# Side-chain changes in a minibinder for HmoA

The binder covered a mixed surface of strands, loops and helices on HmoA, a heme-degrading monooxygenase from Actinomycetes. Nonpolar side chains lay there among histidines and charged groups.

Target sequence: MADTQVFRVMLRMQILPGKEQEFERVWYSVADVVGENPANVGQWLSKSAEEEGVYYIMSDWADEAGFRAFERSDAHVEHRKKLHPYRSHGTMTTQHVVFDLGRERLEARR

Starting sequence of the 92-residue minibinder: VQRQIRRLEREYDQVGNGFVAVERQRMRGDITAAQTLAALRALYAAARQVLADAKALMARYGKQPRAGRQLDFLIYNLQNAHELIKKAMRQQ

Predicted complex (target, then binder):
């Protein structure tokens, strides 16, 4: 039985001083661009607890091919245009998820 | 080629960190408008040089799939940083 590993993309971004709250609002407002892509499994925005102004965007994809197709798409180009004015610089790392102990959990049960 | 790409990635990171530091100093009032502009001009020149170096590597190694993706991402990021620094210079 083929087992497709989730492909994880982690972006570390330094947000321009004074633009942090606006960036958070904009990220949330355009998150559907990524989330509506059928290959996208999930996405999260985190603020670093250690480094001032640093944020992480994590996104999970059904496989690498799905992410690379999104990366080349017009939707991605437009998404980047909305976000990149807020960051001075960033890096990207990619990962294959080996274990996921997150959730098939019981959201209906609270 | 990976050593060369990693070097340019570090230089890009240094430009970005420098830009944030200058912007923080400006916002705190720690440096004058003239000092801010001088620092921004130095960062702008550095960003231009890193961008030129990345484009040279792209011309030489861009057909290798991994290196091509890395350089495409780096060039995009340098173009963004270059434009943001330029905008900041105009506001001084």
């Amino acid at each position: 039985m083929a087992d497709t590993q989730v492909f994880r993309v982690m972006l570390r971004m330094q947000i321009l001083p004074g633009k942090e709250q606006e960036f958070e609002r904009v990220w949330y407002s355009v998150a559907d661009v990524v989330g509506e892509n059928p290959a996208n499994v999930g996405q999260w925005l985190s603020k670093s607890a250690e480094e001032e102004g640093v944020y992480y965007i994590m996104s999970d994809w059904a496989d690498e091919a799905g992410f690379r197709a999104f990366e080349r798409s017009d939707a991605h180009v437009e998404h980047r245009k909305k976000l990149h004015p807020y960051r001075s610089h960033g890096t990207m790392t990619t990962q294959h998820v080996v274990f996921d102990l997150g959730r098939e959990r019981l959201e209906a049960r609270r | 080629v990976q050593r060369q790409i990693r070097r340019l990635e570090r230089e890009y990171d240094q430009v970005g960190n420098g830009f944030v530091a200058v912007e923080r100093q400006r916002m705190r009032g720690d440096i004058t408008a003239a000092q801010t502009l001088a620092a921004l001009r130095a960062l702008y020149a550095a960003a231009r040089q890193v961008l030129a170096d990345a484009k040279a590597l792209m011309a030489r190694y861009g057909k290798q799939p991994r290196a091509g993706r890395q350089l495409d991402f780096l060039i995009y990021n340098l173009q963004n940083a270059h434009e943001l620094i330029k905008k900041a210079m105009r506001q001084q």

Binder helix 1 lay against target residues Gln14, Leu16, Pro17, Glu52, His89 and Gly90. Binder helix 3 met the target's Arg68, Arg80, His84, Arg87, Thr91 and Met92. Every structure here, and every gain, loss or lack of effect, was computed rather than measured. Each candidate was made from, and compared with, the best design so far, called the baseline.

## 1. Phe73His

Phe73His was predicted to diminish binding sharply. The binder's phenylalanine had rested on target strand residues Thr91 and Met92, whereas the histidine candidate could not be placed reliably. A smaller, more polar ring probably suited this patch poorly.

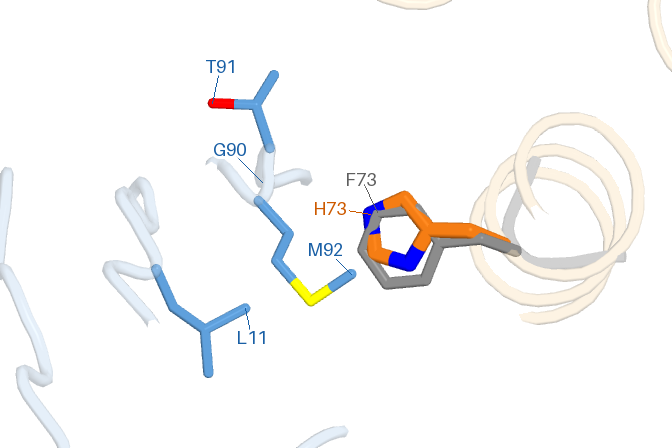
Phe73His overlaid on the baseline pose, with the old side chain gray, the new one orange, and target Leu11, Gly90, Thr91 and Met92 blue. Here and below, any dashes link polar atoms that lie close in one sampled model; some don't hold up in repeat predictions, and the text doesn't count them.

## 2. Phe73Val

With Phe73Val, predicted binding was greatly reduced, and no dependable arrangement of the complex emerged. Valine is nonpolar but short, and presumably could not span target Thr91 and Met92 as the ring had.

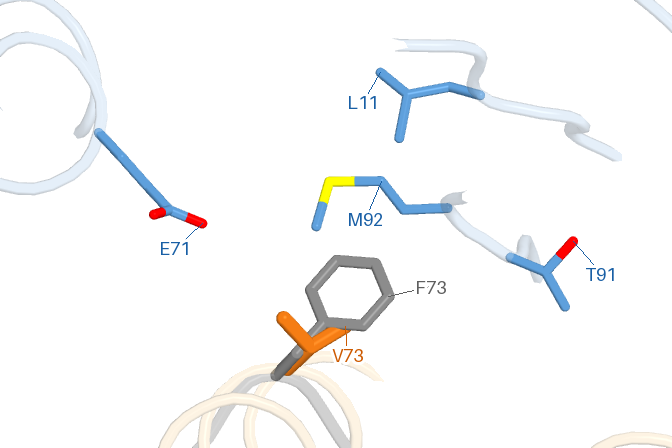
Phe73Val overlaid on the baseline pose, with target Leu11, Glu71, Thr91 and Met92.

## 3. Asn77Tyr

Asn77Tyr was predicted to be very harmful. The asparagine, on binder helix 3, had formed a hydrogen bond with target Arg87. With tyrosine the binder's placement became uncertain, perhaps because the bulky ring did not fit where the compact amide had.

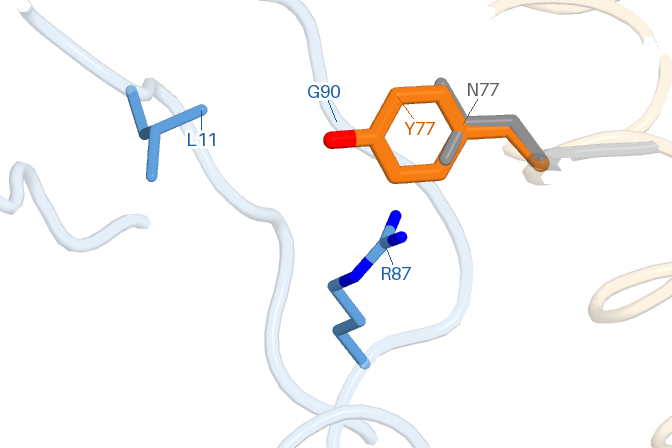
Asn77Tyr overlaid on the baseline pose, with target Leu11, Arg87 and Gly90.

## 4. Asn77Ser

Asn77Ser was predicted to destabilize the complex severely, leaving no trustworthy pose. Serine can form hydrogen bonds, but may have been too short to reach target Arg87. Polarity alone was apparently insufficient.

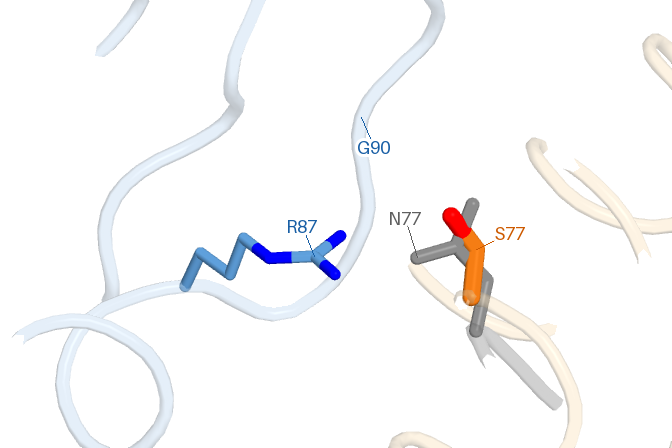
Asn77Ser beside target Arg87 and Gly90.

## 5. Val20Leu

The Val20Leu candidate was predicted to bind far more weakly. Valine, on binder helix 1, had nestled against target Gln14 and Pro17. Leucine's extra carbon and different branching may have crowded this spot, although the model was too uncertain to show it.

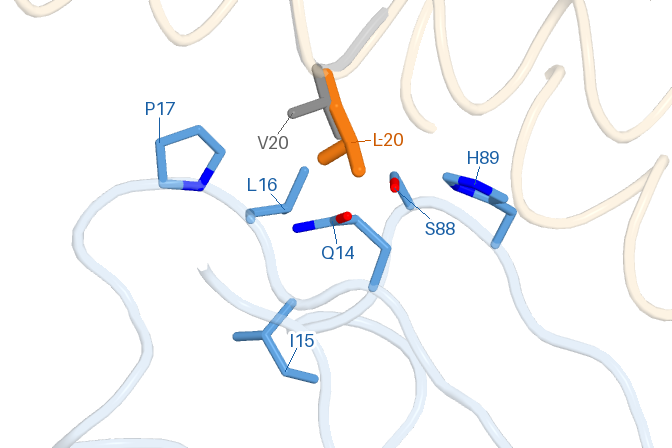
Val20Leu overlaid on the baseline pose, with target Gln14, Ile15, Leu16, Pro17, Ser88 and His89.

## 6. Tyr12Gly

Predicted binding was drastically reduced by Tyr12Gly. The binder's tyrosine had both leaned on target His89 and hydrogen-bonded to the backbone of target Gly90. Glycine has no side chain for either task and can also loosen a helix, which may explain why no reliable complex was found.

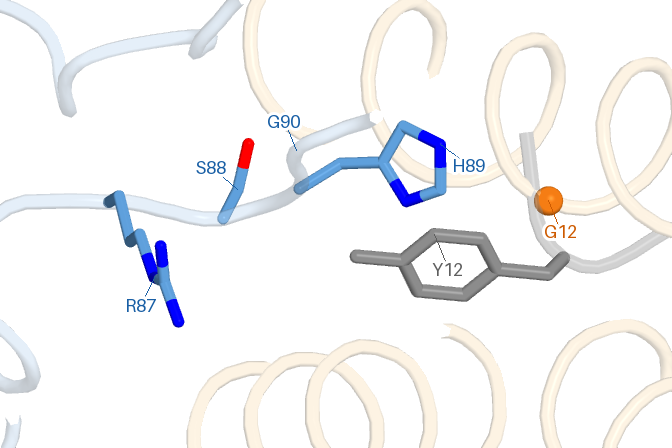
Tyr12Gly beside target Arg87, Ser88, His89 and Gly90.

## 7. Asn17Glu

Asn17Glu was predicted to boost binding and entered the baseline. Glutamate kept the hydrogen bond to target His89 and also lay against that residue, a plausible benefit of its greater length. Elsewhere, binder Phe19 gained contact with target Ser88, while binder Val20 lost contact with target Pro17.

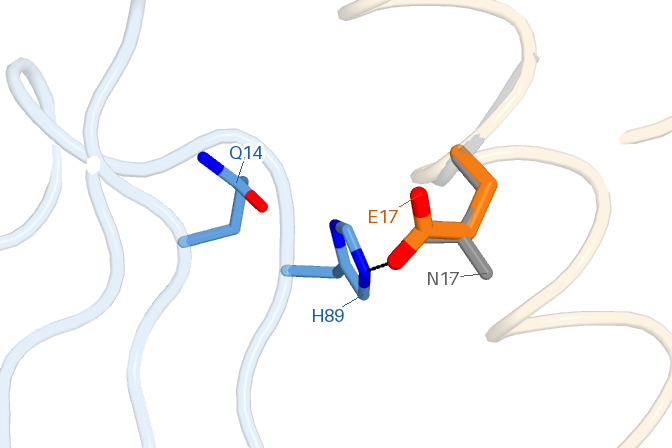
Asn17Glu beside target Gln14 and His89.

## 8. Tyr76Phe

Tyr76Phe left predicted binding essentially unchanged, and the baseline kept tyrosine. Both rings sat against target helix residues Arg80 and His84, but only tyrosine hydrogen-bonded to that histidine. The hydroxyl therefore seemed to add little, perhaps because water offers it comparable partners.

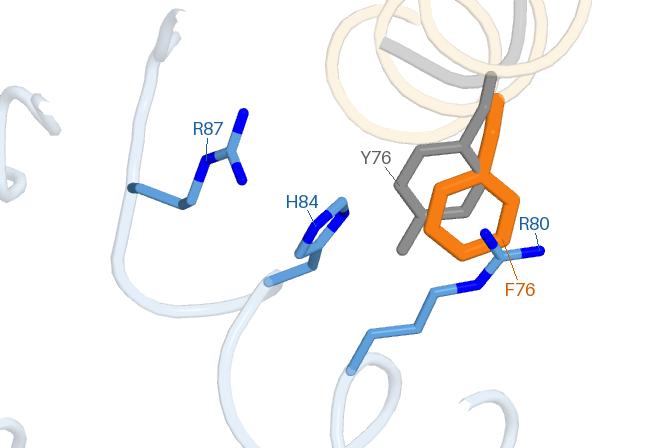
Tyr76Phe beside target Arg80, His84 and Arg87.

## 9. Glu17Asp

Glu17Asp was predicted to diminish binding and was not kept. Aspartate preserved the charge and the hydrogen bond to target His89 but lost the packing against it, suggesting that length mattered. Binder Arg24 also lost a salt bridge to target Glu52, although binder Val20 regained contact with target Pro17.

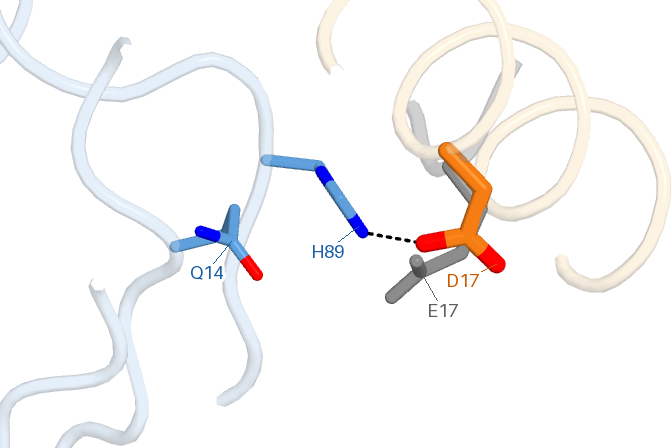
Glu17Asp beside target Gln14 and His89.

## 10. Phe73Ile

Phe73Ile was predicted to be highly harmful, and the binder's position could not be settled. Together with histidine and valine, isoleucine suggested that neither a ring nor a nonpolar group was sufficient alone. Target Thr91 and Met92 seemed to favor a broad, flat, nonpolar face.

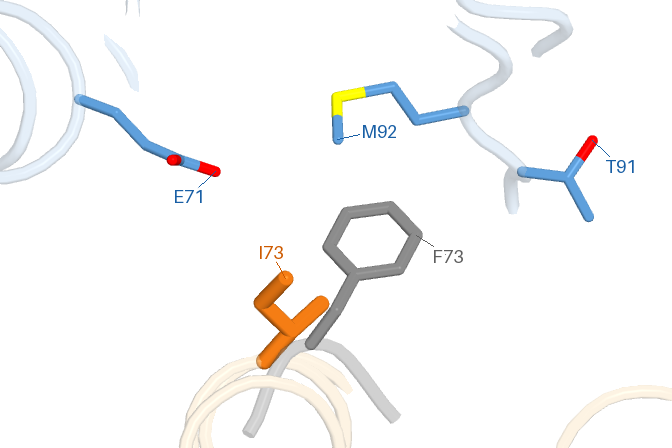
Phe73Ile beside target Glu71, Thr91 and Met92.

## 11. Phe19Leu

The Phe19Leu candidate was predicted to bind more tightly and became the baseline. Leucine stayed against target Leu16 but gave up contact with target Ser88. Binder Val20 again met target Pro17, and binder Asn80 gained a hydrogen bond to the backbone of target Arg87. The smaller side chain may have let both helices seat better.

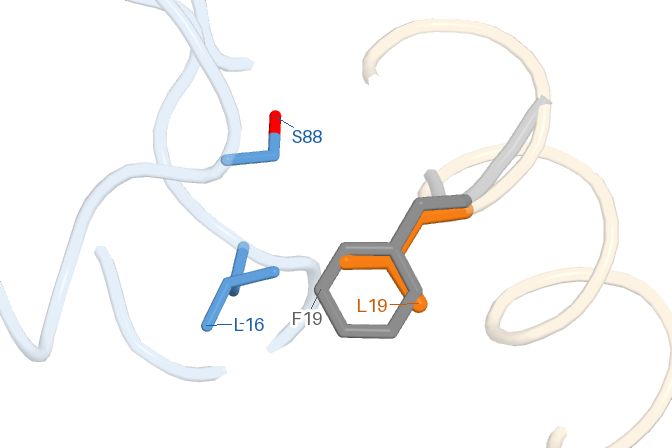
Phe19Leu beside target Leu16 and Ser88.

## 12. Leu19Gly

Leu19Gly was predicted to destabilize the complex greatly, so leucine stayed. Glycine made no lasting contact with the target, forfeiting the packing on target Leu16, and binder Asn80 lost its bond to the backbone of target Arg87. The position evidently needed some nonpolar bulk, and glycine's flexibility may have added to the cost.

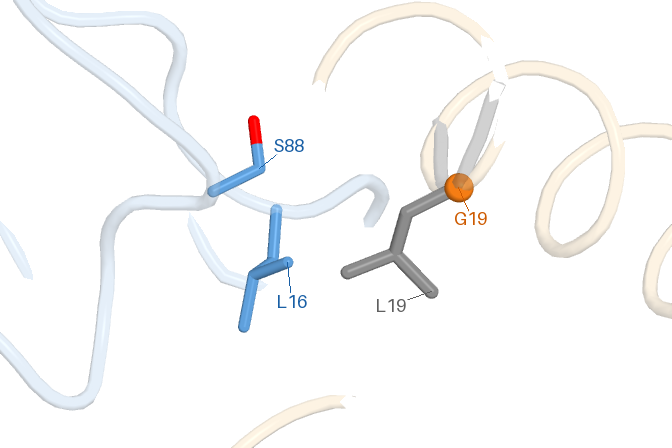
Leu19Gly beside target Leu16 and Ser88.

## 13. Asp13Val

Predicted binding was improved by Asp13Val, which was carried forward. Aspartate had only grazed target His89 and Thr91, whereas valine settled against the histidine. Binder Glu17 meanwhile lost both its hydrogen bond and its packing with that same histidine. Nonpolar cover from the valine apparently outweighed those losses.

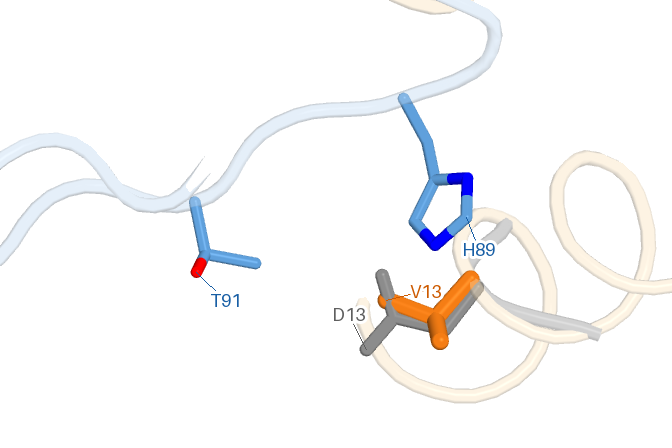
Asp13Val beside target His89 and Thr91.

## 14. Arg24Met

Arg24Met was predicted to be harmful and was set aside. Methionine retained contact with target Pro17 but lost everything arginine had made with target Glu52: packing, a backbone hydrogen bond and a salt bridge. The missing charged group was the likely cause, though binder Tyr76 also lost its hydrogen bond to target His84.

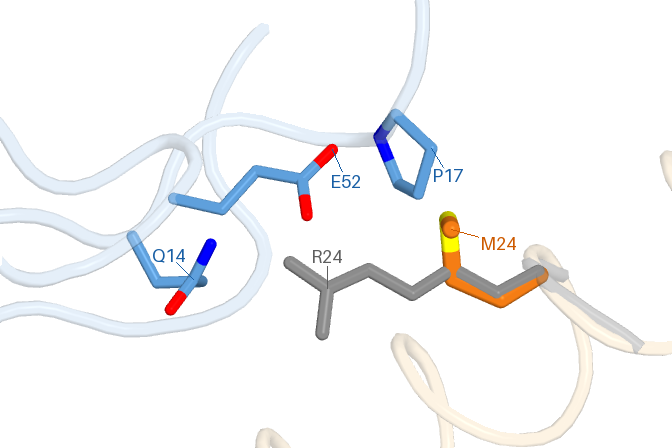
Arg24Met beside target Gln14, Pro17 and Glu52.

## 15. Glu23Lys

With Glu23Lys, predicted binding was reduced, and glutamate remained. Lysine kept the contact with target Pro17 and added one with target Leu16, so the contacts did not explain the result. Reversing the charge next to binder Arg24 may have been unfavorable.

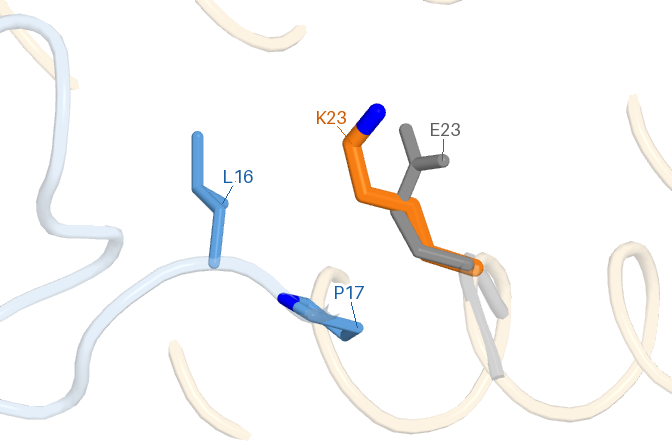
Glu23Lys beside target Leu16 and Pro17.

## 16. Met27Gln

Met27Gln was predicted to be harmless but offered no advantage, so the baseline stood. Glutamine lay against target Pro17 as methionine had and added a hydrogen bond to its backbone, while binder Arg24 lost its packing on target Glu52. The two effects may have canceled.

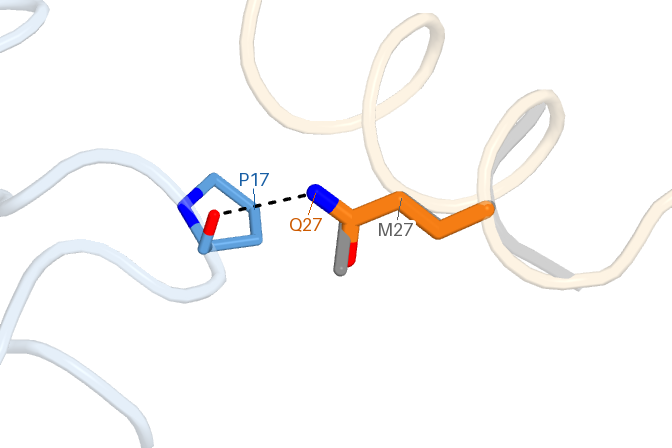
Met27Gln beside target Pro17.

## 17. Asn77Glu

Predicted binding was about the same with Asn77Glu, which was not adopted. A salt bridge replaced the hydrogen bond to target Arg87. Binder Tyr12 lost its own hydrogen bond to that arginine, while binder Phe73 gained contact with target Gly90. Unlike serine or tyrosine, glutamate seemed to combine sufficient reach with modest bulk.

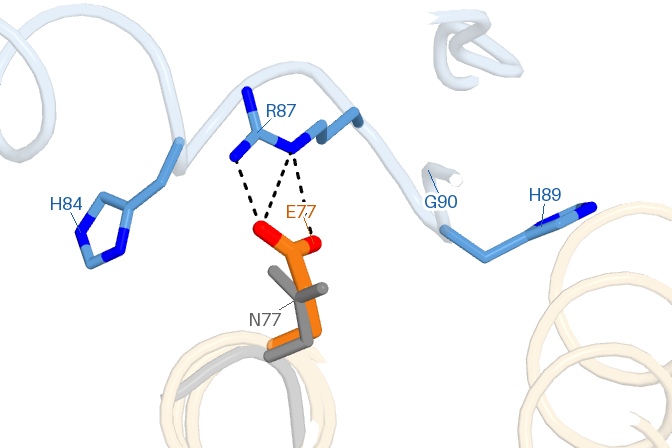
Asn77Glu beside target His84, Arg87, His89 and Gly90.

## The resulting design

The best design carried Asp13Val+Asn17Glu+Phe19Leu, all on helix 1. It was predicted to bind far more tightly than the start, with a confidently modelled interface.

Final sequence: VQRQIRRLEREYVQVGEGLVAVERQRMRGDITAAQTLAALRALYAAARQVLADAKALMARYGKQPRAGRQLDFLIYNLQNAHELIKKAMRQQ

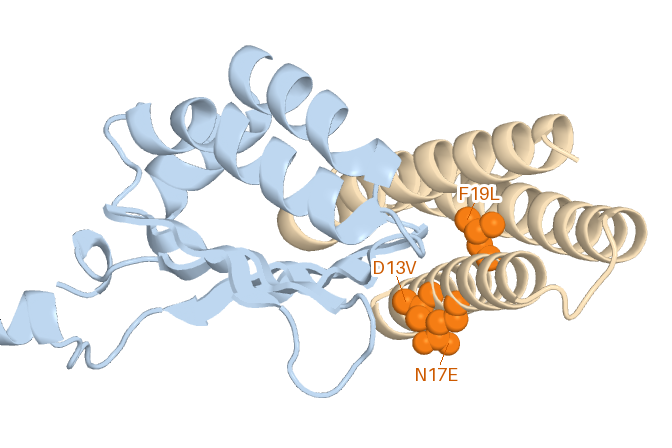
The final complex, with the target pale blue, the binder pale orange and the side chains that differ from the start as orange spheres.

## What HmoA wants from a binder

On binder helix 1, the predictions favored Tyr12 and a nonpolar Val13 against target His89, with the tyrosine also hydrogen-bonding to target Arg87 and Gly90. Glutamate was preferred at binder position 17, although its contacts disappeared once Val13 arrived. The target's Leu16 and Pro17 were best matched by the moderately sized, nonpolar Leu19 and Val20, and target Glu52 by a positive Arg24.

On binder helix 3, the predictions favored Phe73 over target Leu11, Thr91 and Met92, and asparagine or glutamate at position 77 to engage target Arg87. Binder position 76 accepted tyrosine or phenylalanine, just as position 27 on helix 1 accepted methionine or glutamine.

The predictions argued most strongly against glycine at binder positions 12 and 19, leucine at 20, smaller side chains at 73, and serine or tyrosine at 77. They also disfavored shortening Glu17, reversing the charge of Glu23 and removing that of Arg24.